Side-chain swaps in a minibinder against Archaeoglobus translin

The target was translin from Archaeoglobus, taken as this sequence: MRIEDCRVRLEELERAREELLKLSRELRILASKAIVAIHEDKFELADENIMKGAEIIARLREFQRFPEIFSITLEPMQEFAEAIFFEKAVKGDFDFSMDFEISHSAFITGLADAIGELRRFALSKMISNELEKAEEILGIMERIYSELLSFASFPDKLVPNLRQKLDVARAGIERTKSDLLTAKLYASLDRNR

The starting minibinder had this sequence: DDDDEEELLDDITAFLEILLELVEQGDMPRAIRELRRFLRRAQRIEGRGGRRYIRLKLEALRRILAALERRARRERRRRRR

Here is the predicted structure of the unmutated complex.
């Protein structure tokens, strides 16, 4: 390895990093738009944003040859996975798989983050008096949490912040359960029986 | 302190399960009695600086108590007639 080899590689890394940052911003925007669309029951719009995000993922894979900067993609991949898993759960699809490859940690931490979006969705259904749907969503939150518990034994360096995310998810599940029982009480008292 | 709040939230959830069962069975006197007892205990902890979620939940329980009391009064009047 010579000094000039370092210049050539570092110039290449600089250009790749700028493109990765651009693609990563685009992916996070698409994930955020998909999540918003799911909360509004606009599943065609959510699917459109997810499809565009999958095209970004394909382009991000080309940058795997730059391991020095590839960690830039971890949070965007996590957010994108969250959107996909949130939609699957809301649609009653319990096969939390995807047709493309992302970082394994982003897959797991994205799935953990989806529990938070599911809580928001369940609360919205309680407000609209769709208590059976809210209870279904709570069950999905508990199932995801249970499947992820064993991953908390992996070192934080391999699955960043998973233990903290699961603590937040557990608290959210407990609050959702309390909210659902309260909503059922109101419903029982409103019945003239 | 955080441990006291987590314990209170667990206590609220466990109590809500019992209360729902009593209301669905129509045991209004016991539902009212148990809810009053629970709220007296919970008010002491709330006054020590509980989180907003706990305060809102206790407010909901107070509204439920008032509804139960109204329903029990109406049922007593119907039976006397």
């Amino acid at each position: 390895m010579r000094i000039e080899d370092c210049r050539v590689r570092l110039e290449e890394l600089e250009r790749a990093r700028e493109e990765l940052l651009k693609l990563s911003r685009e992916l996070r925007i698409l994930a955020s738009k998909a999540i918003v669309a799911i909360h509004e029951d606009k599943f065609e719009l959510a699917d459109e944003n997810i499809m565009k995000g999958a095209e970004i993922i394909a382009r991000l894979r080309e940058f795997q040859r730059f391991p020095e900067i590839f960690s830039i993609t971890l949070e965007p991949m996590q957010e994108f996975a969250e959107a996909i898993f949130f939609e699957k759960a809301v649609k009653g699809d319990f096969d939390f798989s995807m047709d493309f490859e992302i970082s394994h940690s982003a897959f797991i931490t994205g799935l953990a983050d989806a529990i938070g979006e599911l809580r928001r969705f369940a609360l919205s259904k309680m407000i609209s008096n769709e208590l059976e749907k809210a209870e279904e969503i709570l069950g999905i939150m508990e199932r995801i949490y249970s499947e992820l518990l064993s991953f908390a034994s992996f070192p934080d360096k391999l699955v960043p912040n998973l233990r903290q995310k699961l603590d937040v998810a557990r608290a959210g599940i407990e609050r959702t359960k309390s909210d659902l029982l309260t909503a059922k009480l109101y419903a029982s008292l409103d019945r003239n029986r | 302190d955080d441990d006291d709040e987590e314990e209170l939230l667990d206590d609220i959830t466990a109590f809500l399960e019992i209360l729902l069962e009593l209301v669905e069975q129509g045991d209004m006197p016991r539902a009212i009695r148990e809810l009053r007892r629970f709220l007296r205990r919970a008010q002491r902890i709330e006054g020590r600086g509980g989180r907003r979620y706990i305060r809102l939940k206790l407010e909901a329980l107070r509204r439920i108590l008032a509804a139960l009391e109204r329903r029990a009064r109406r049922e007593r009047r119907r039976r006397r007639r």

All structures and binding changes described here were computed, not measured.

The first design carried Tyr53Pro, in the binder's third helix. The tyrosine had rested against target Arg175 and Asp179, hydrogen bonding to the arginine's backbone and to the aspartate. The design was predicted to underperform the starting binder, which remained the working design. Proline made no lasting contact with the target, and probably strained the helix as well as removing those bonds.

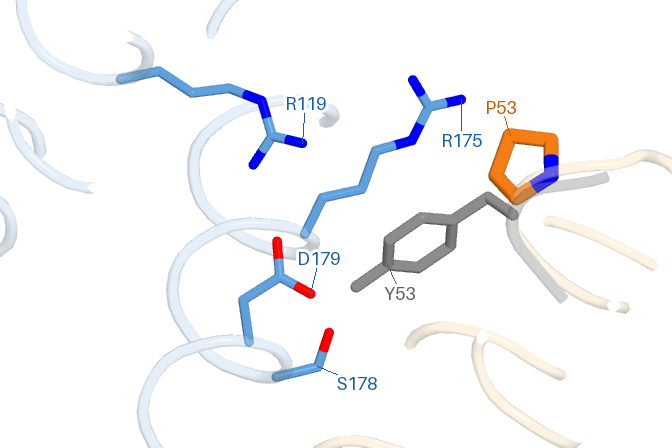
Tyr53Pro beside target Arg119, Arg175, Ser178 and Asp179, with the old side chain gray, the new one orange and target residues blue. The close-ups each come from a single predicted structure, whose polar contacts are dashed; some don't hold up in repeat predictions, and the text doesn't count them.

Leu19Tyr, in the first helix, replaced a leucine that lay against target Leu185. In the prediction, this variant performed far worse than the working design. Tyrosine still met Leu185, but binder Leu16 and Val23 lost their packing against target Ser178 and Leu185, respectively. Although contacts formed elsewhere, the larger ring seemed to have disturbed a close fit.

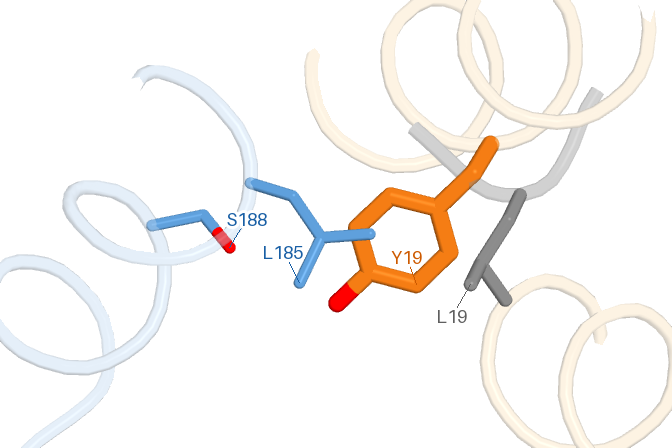
Leu19Tyr with target Leu185 and Ser188.

Glu24Gln removed the charge from a first-helix residue that only grazed target Ser188. Predicted affinity stayed about level. Glutamine touched the serine just as lightly, suggesting that the charge contributed little in this setting.

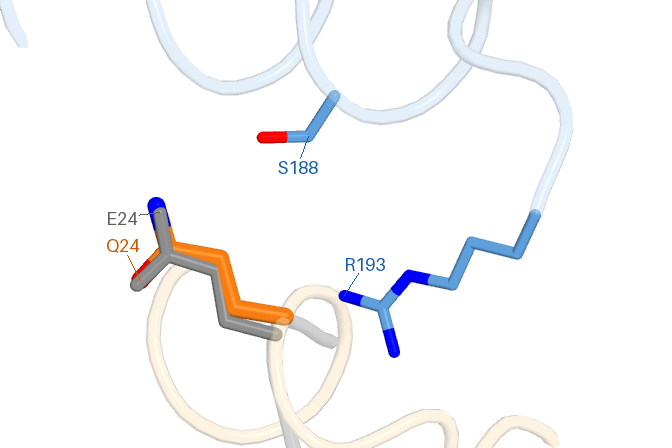
Glu24Gln with target Ser188 and Arg193.

Lys57Glu reversed a charge in the third helix, where lysine had pressed against target Ser178, formed a salt bridge with Asp179 and hydrogen bonded to Thr182. Introduced into the binder, the swap severely compromised computed affinity. Glutamate found no stable partner, and binder Tyr53, a turn away, lost both its hydrogen bonds to the target. Repulsion from Asp179 probably unsettled the whole patch.

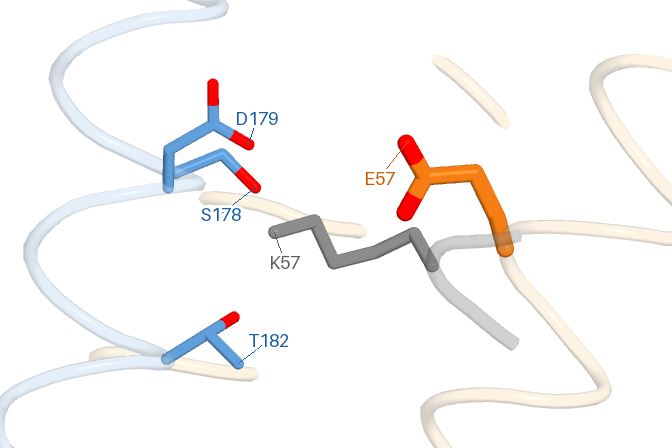
Lys57Glu with target Ser178, Asp179 and Thr182.

Glu24Asp shortened the first-helix side chain that brushed target Ser188. Modelled affinity showed no real departure from the working design. Aspartate hydrogen bonded to Ser188, and binder Arg71 reached target Leu189 and Asn192, while binder Tyr53 lost its packing against target Asp179. These changes may have been minor or may have cancelled.

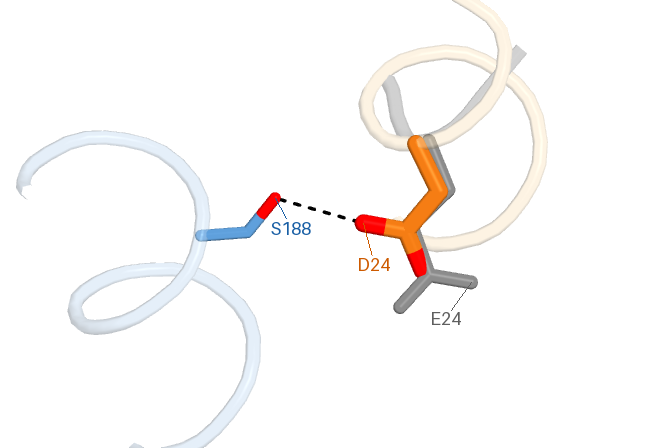
Glu24Asp with target Ser188.

Glu17Met altered a first-helix residue that leaned on target Leu181. Binding was predicted to hold steady. Methionine covered the same leucine, and binder Arg71 gained contact with target Asn192, but a more hydrophobic side chain apparently added little here. The starting sequence was still the working design.

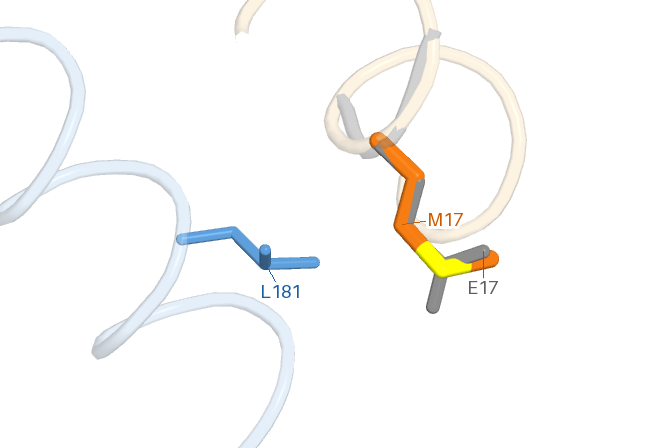
Glu17Met with target Leu181.

Leu16Gln put an amide in place of a first-helix leucine that sat against target Ser178 and Leu181. The variant was predicted to outperform the working design, and the swap was carried forward. Glutamine hydrogen bonded to the backbone and side chain of target Ser178 and to Thr182, while lying along Leu181 and Leu185. It probably suited this boundary between polar and nonpolar surface because it could pair with hydroxyls that leucine could only cover. Elsewhere, binder Glu24 gained a salt bridge to target Arg191 and binder Arg71 bonded to the backbone of target Leu189, though binder Val23 eased away from Leu185.

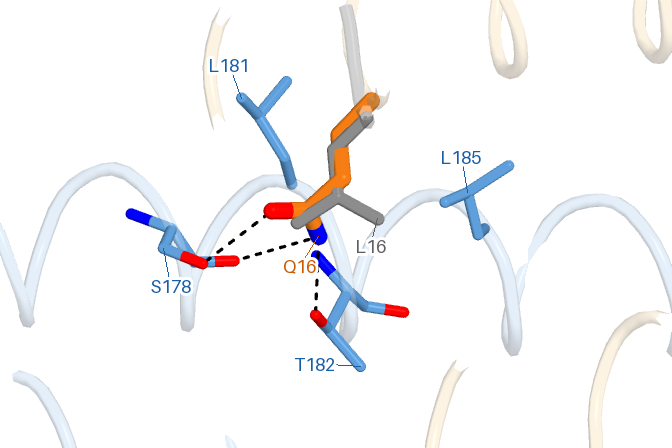
Leu16Gln with target Ser178, Leu181, Thr182 and Leu185.

Val23His enlarged a first-helix residue that now only skimmed target Leu185, Ser188 and Leu189. The computed result was far worse than for the working design. Histidine settled against Ser188 and hydrogen bonded to it, but the bridge from binder Glu24 to target Arg191 disappeared. The polar ring may have been too bulky for the space, at a cost its new bond could not repay.

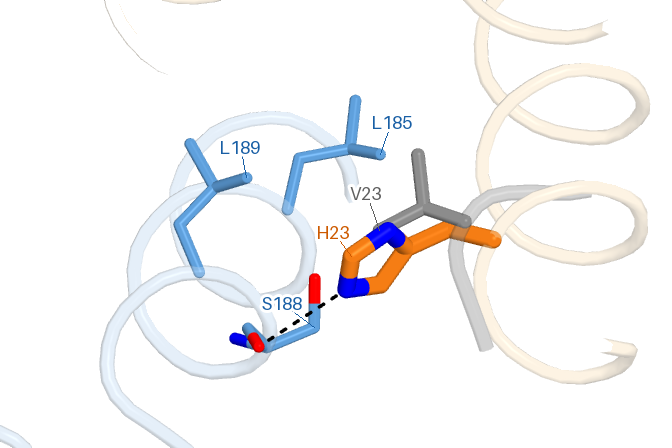
Val23His with target Leu185, Ser188 and Leu189.

Leu20Glu placed an acid in the first helix, where leucine had nestled against target Lys184 and Leu185. Predicted affinity fell sharply. Glutamate kept contact with Leu185 but formed no salt bridge with Lys184, and binder Glu24 and Arg71 lost their links to target Arg191 and Leu189. The site evidently favored a nonpolar group, perhaps because the lysine offered its hydrocarbon stem rather than its charged tip.

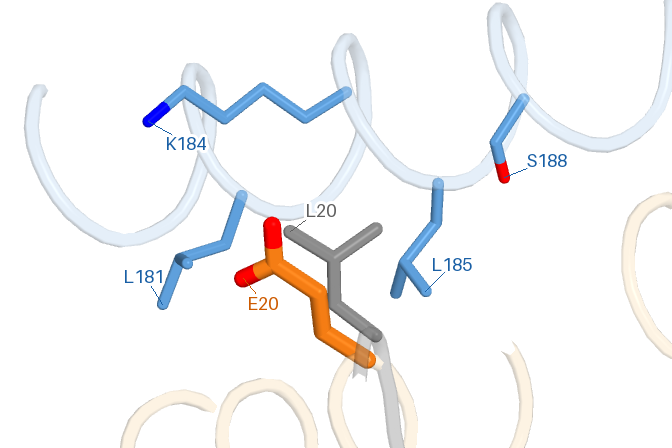
Leu20Glu with target Leu181, Lys184, Leu185 and Ser188.

Lys57Gln replaced the third-helix lysine, which by now lay against target Ser178, hydrogen bonded to it and to Thr182, and formed a salt bridge with Asp179. The swap improved modelled affinity and joined Leu16Gln in the working design. Glutamine kept the bonds to both hydroxyls, but gave up the salt bridge, the packing and a bond to the Ser178 backbone. The contacts alone did not explain the gain. Possibly a neutral amide was cheaper to bury near binder Gln16 than a charge, while avoiding the repulsion suspected for glutamate. The swap was never tried without Gln16.

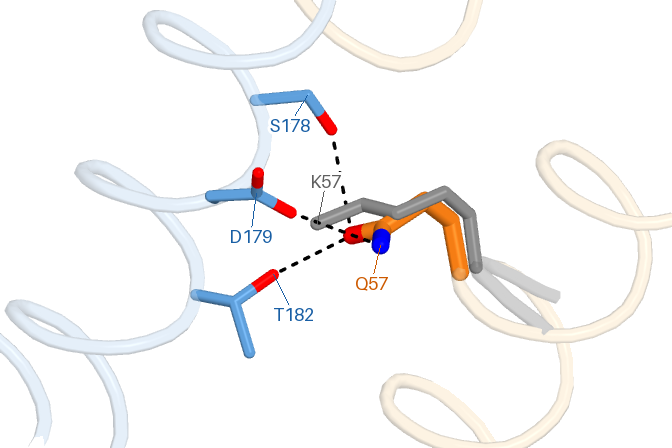
Lys57Gln with target Ser178, Asp179 and Thr182.

Arg74Glu reversed a charge late in the third helix, at a position with no persistent target contact. The prediction matched that for the working design. Glutamate also found no partner, so the position probably lay too far from the target to matter.

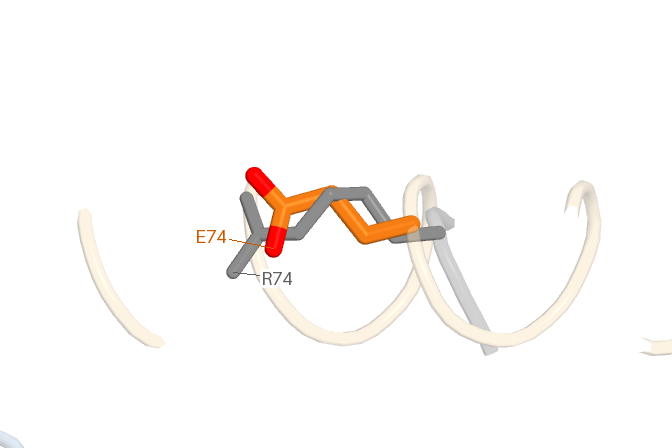
Arg74Glu, with no target residue near enough to be drawn.

Asp2Arg reversed a charge at the start of the first helix, where aspartate had no regular partner on the target. The variant was predicted to perform on par with the working design. Arginine formed a salt bridge with target Asp167, but such a pair at a helix end, probably mobile and exposed to water, may have been worth little.

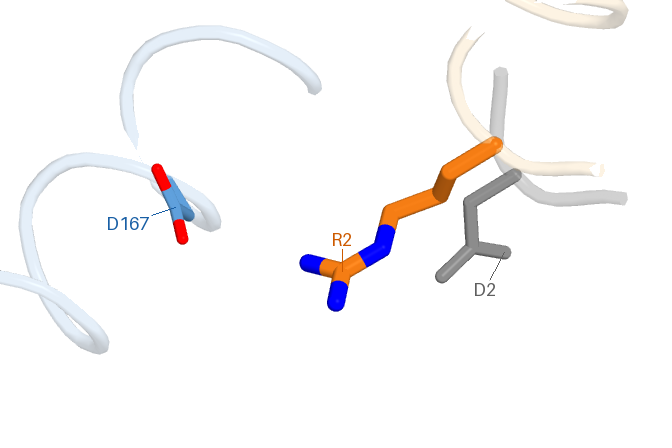
Asp2Arg with target Asp167.

Leu68Ile moved the branch point of a third-helix side chain that rested on target Leu189. Computed affinity was essentially flat. Isoleucine kept that contact, although binder Ile64 lost its own with the same leucine. This patch seemed to tolerate either hydrophobic shape.

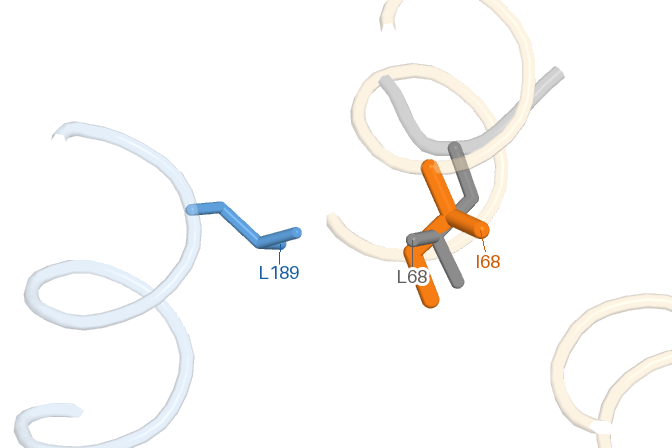
Leu68Ile with target Leu189.

Ala60Val added bulk in the third helix, where alanine had made glancing contact with target Thr182 and Tyr186. The swap weakened predicted affinity. Valine pressed against Tyr186 and no other contact was lost, so the cause was unclear. A branched side chain may have crowded the interface, or suited the helix less well than alanine.

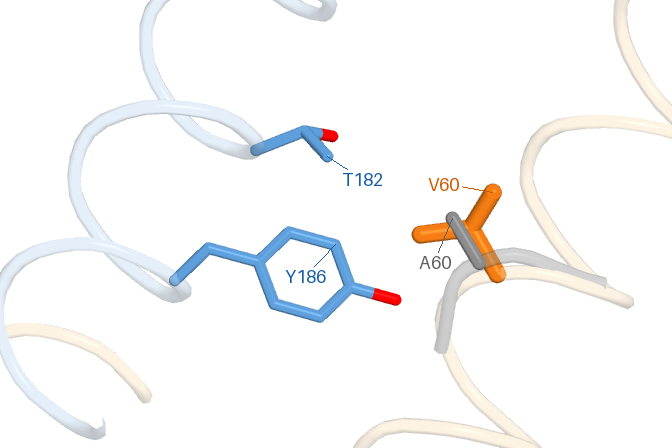
Ala60Val with target Thr182 and Tyr186.

Glu17Ala trimmed the first-helix glutamate that lay on target Leu181. Expected affinity scarcely departed from that of the working design. Alanine hardly reached the leucine, which, together with the methionine result, suggested that this contact carried little weight.

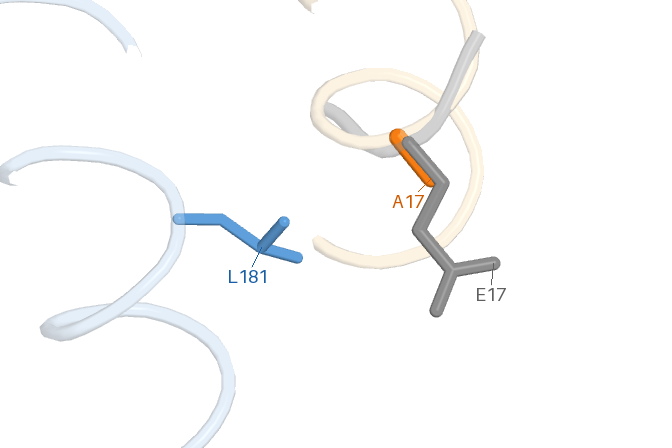
Glu17Ala with target Leu181.

The best design overall was Leu16Gln+Lys57Gln, which had a confidently modelled interface and was predicted to bind better than the start. Its sequence was: DDDDEEELLDDITAFQEILLELVEQGDMPRAIRELRRFLRRAQRIEGRGGRRYIRLQLEALRRILAALERRARRERRRRRR

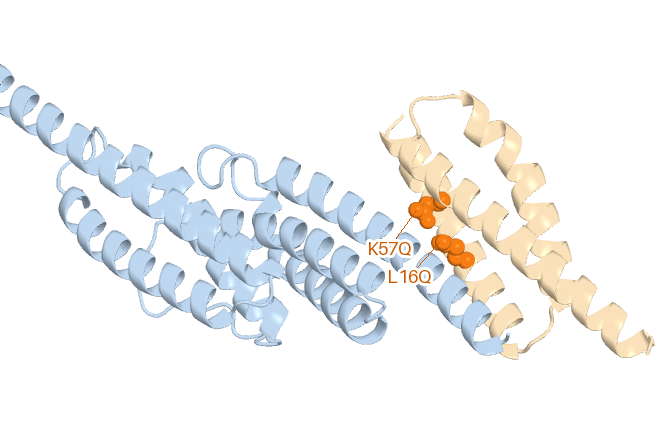
The whole final complex, with the target pale blue, the binder pale orange and the side chains changed by Leu16Gln+Lys57Gln as orange spheres.

Taken together, the predictions favored a binder whose first and third helices met the target's polar and nonpolar patches with matching chemistry. At the polar center, they favored neutral amides at binder positions 16 and 57, both hydrogen bonding to target Ser178 and Thr182, with binder Tyr53 engaging target Arg175 and Asp179. Around target Leu185, Tyr186 and Leu189, they favored keeping binder Leu19 and Leu20 aliphatic and Val23 and Ala60 small. Binder Ile64, which was never varied, and either leucine or isoleucine at position 68 completed that hydrophobic surface.

Binder positions 2, 17, 24 and 74 tolerated the swaps tried, and an added hydrogen bond or salt bridge there brought no predicted gain. The predictions disfavored proline at binder position 53 and valine at 60, and weighed most heavily against an acid at 20 or 57 and a bulky ring at 19 or 23.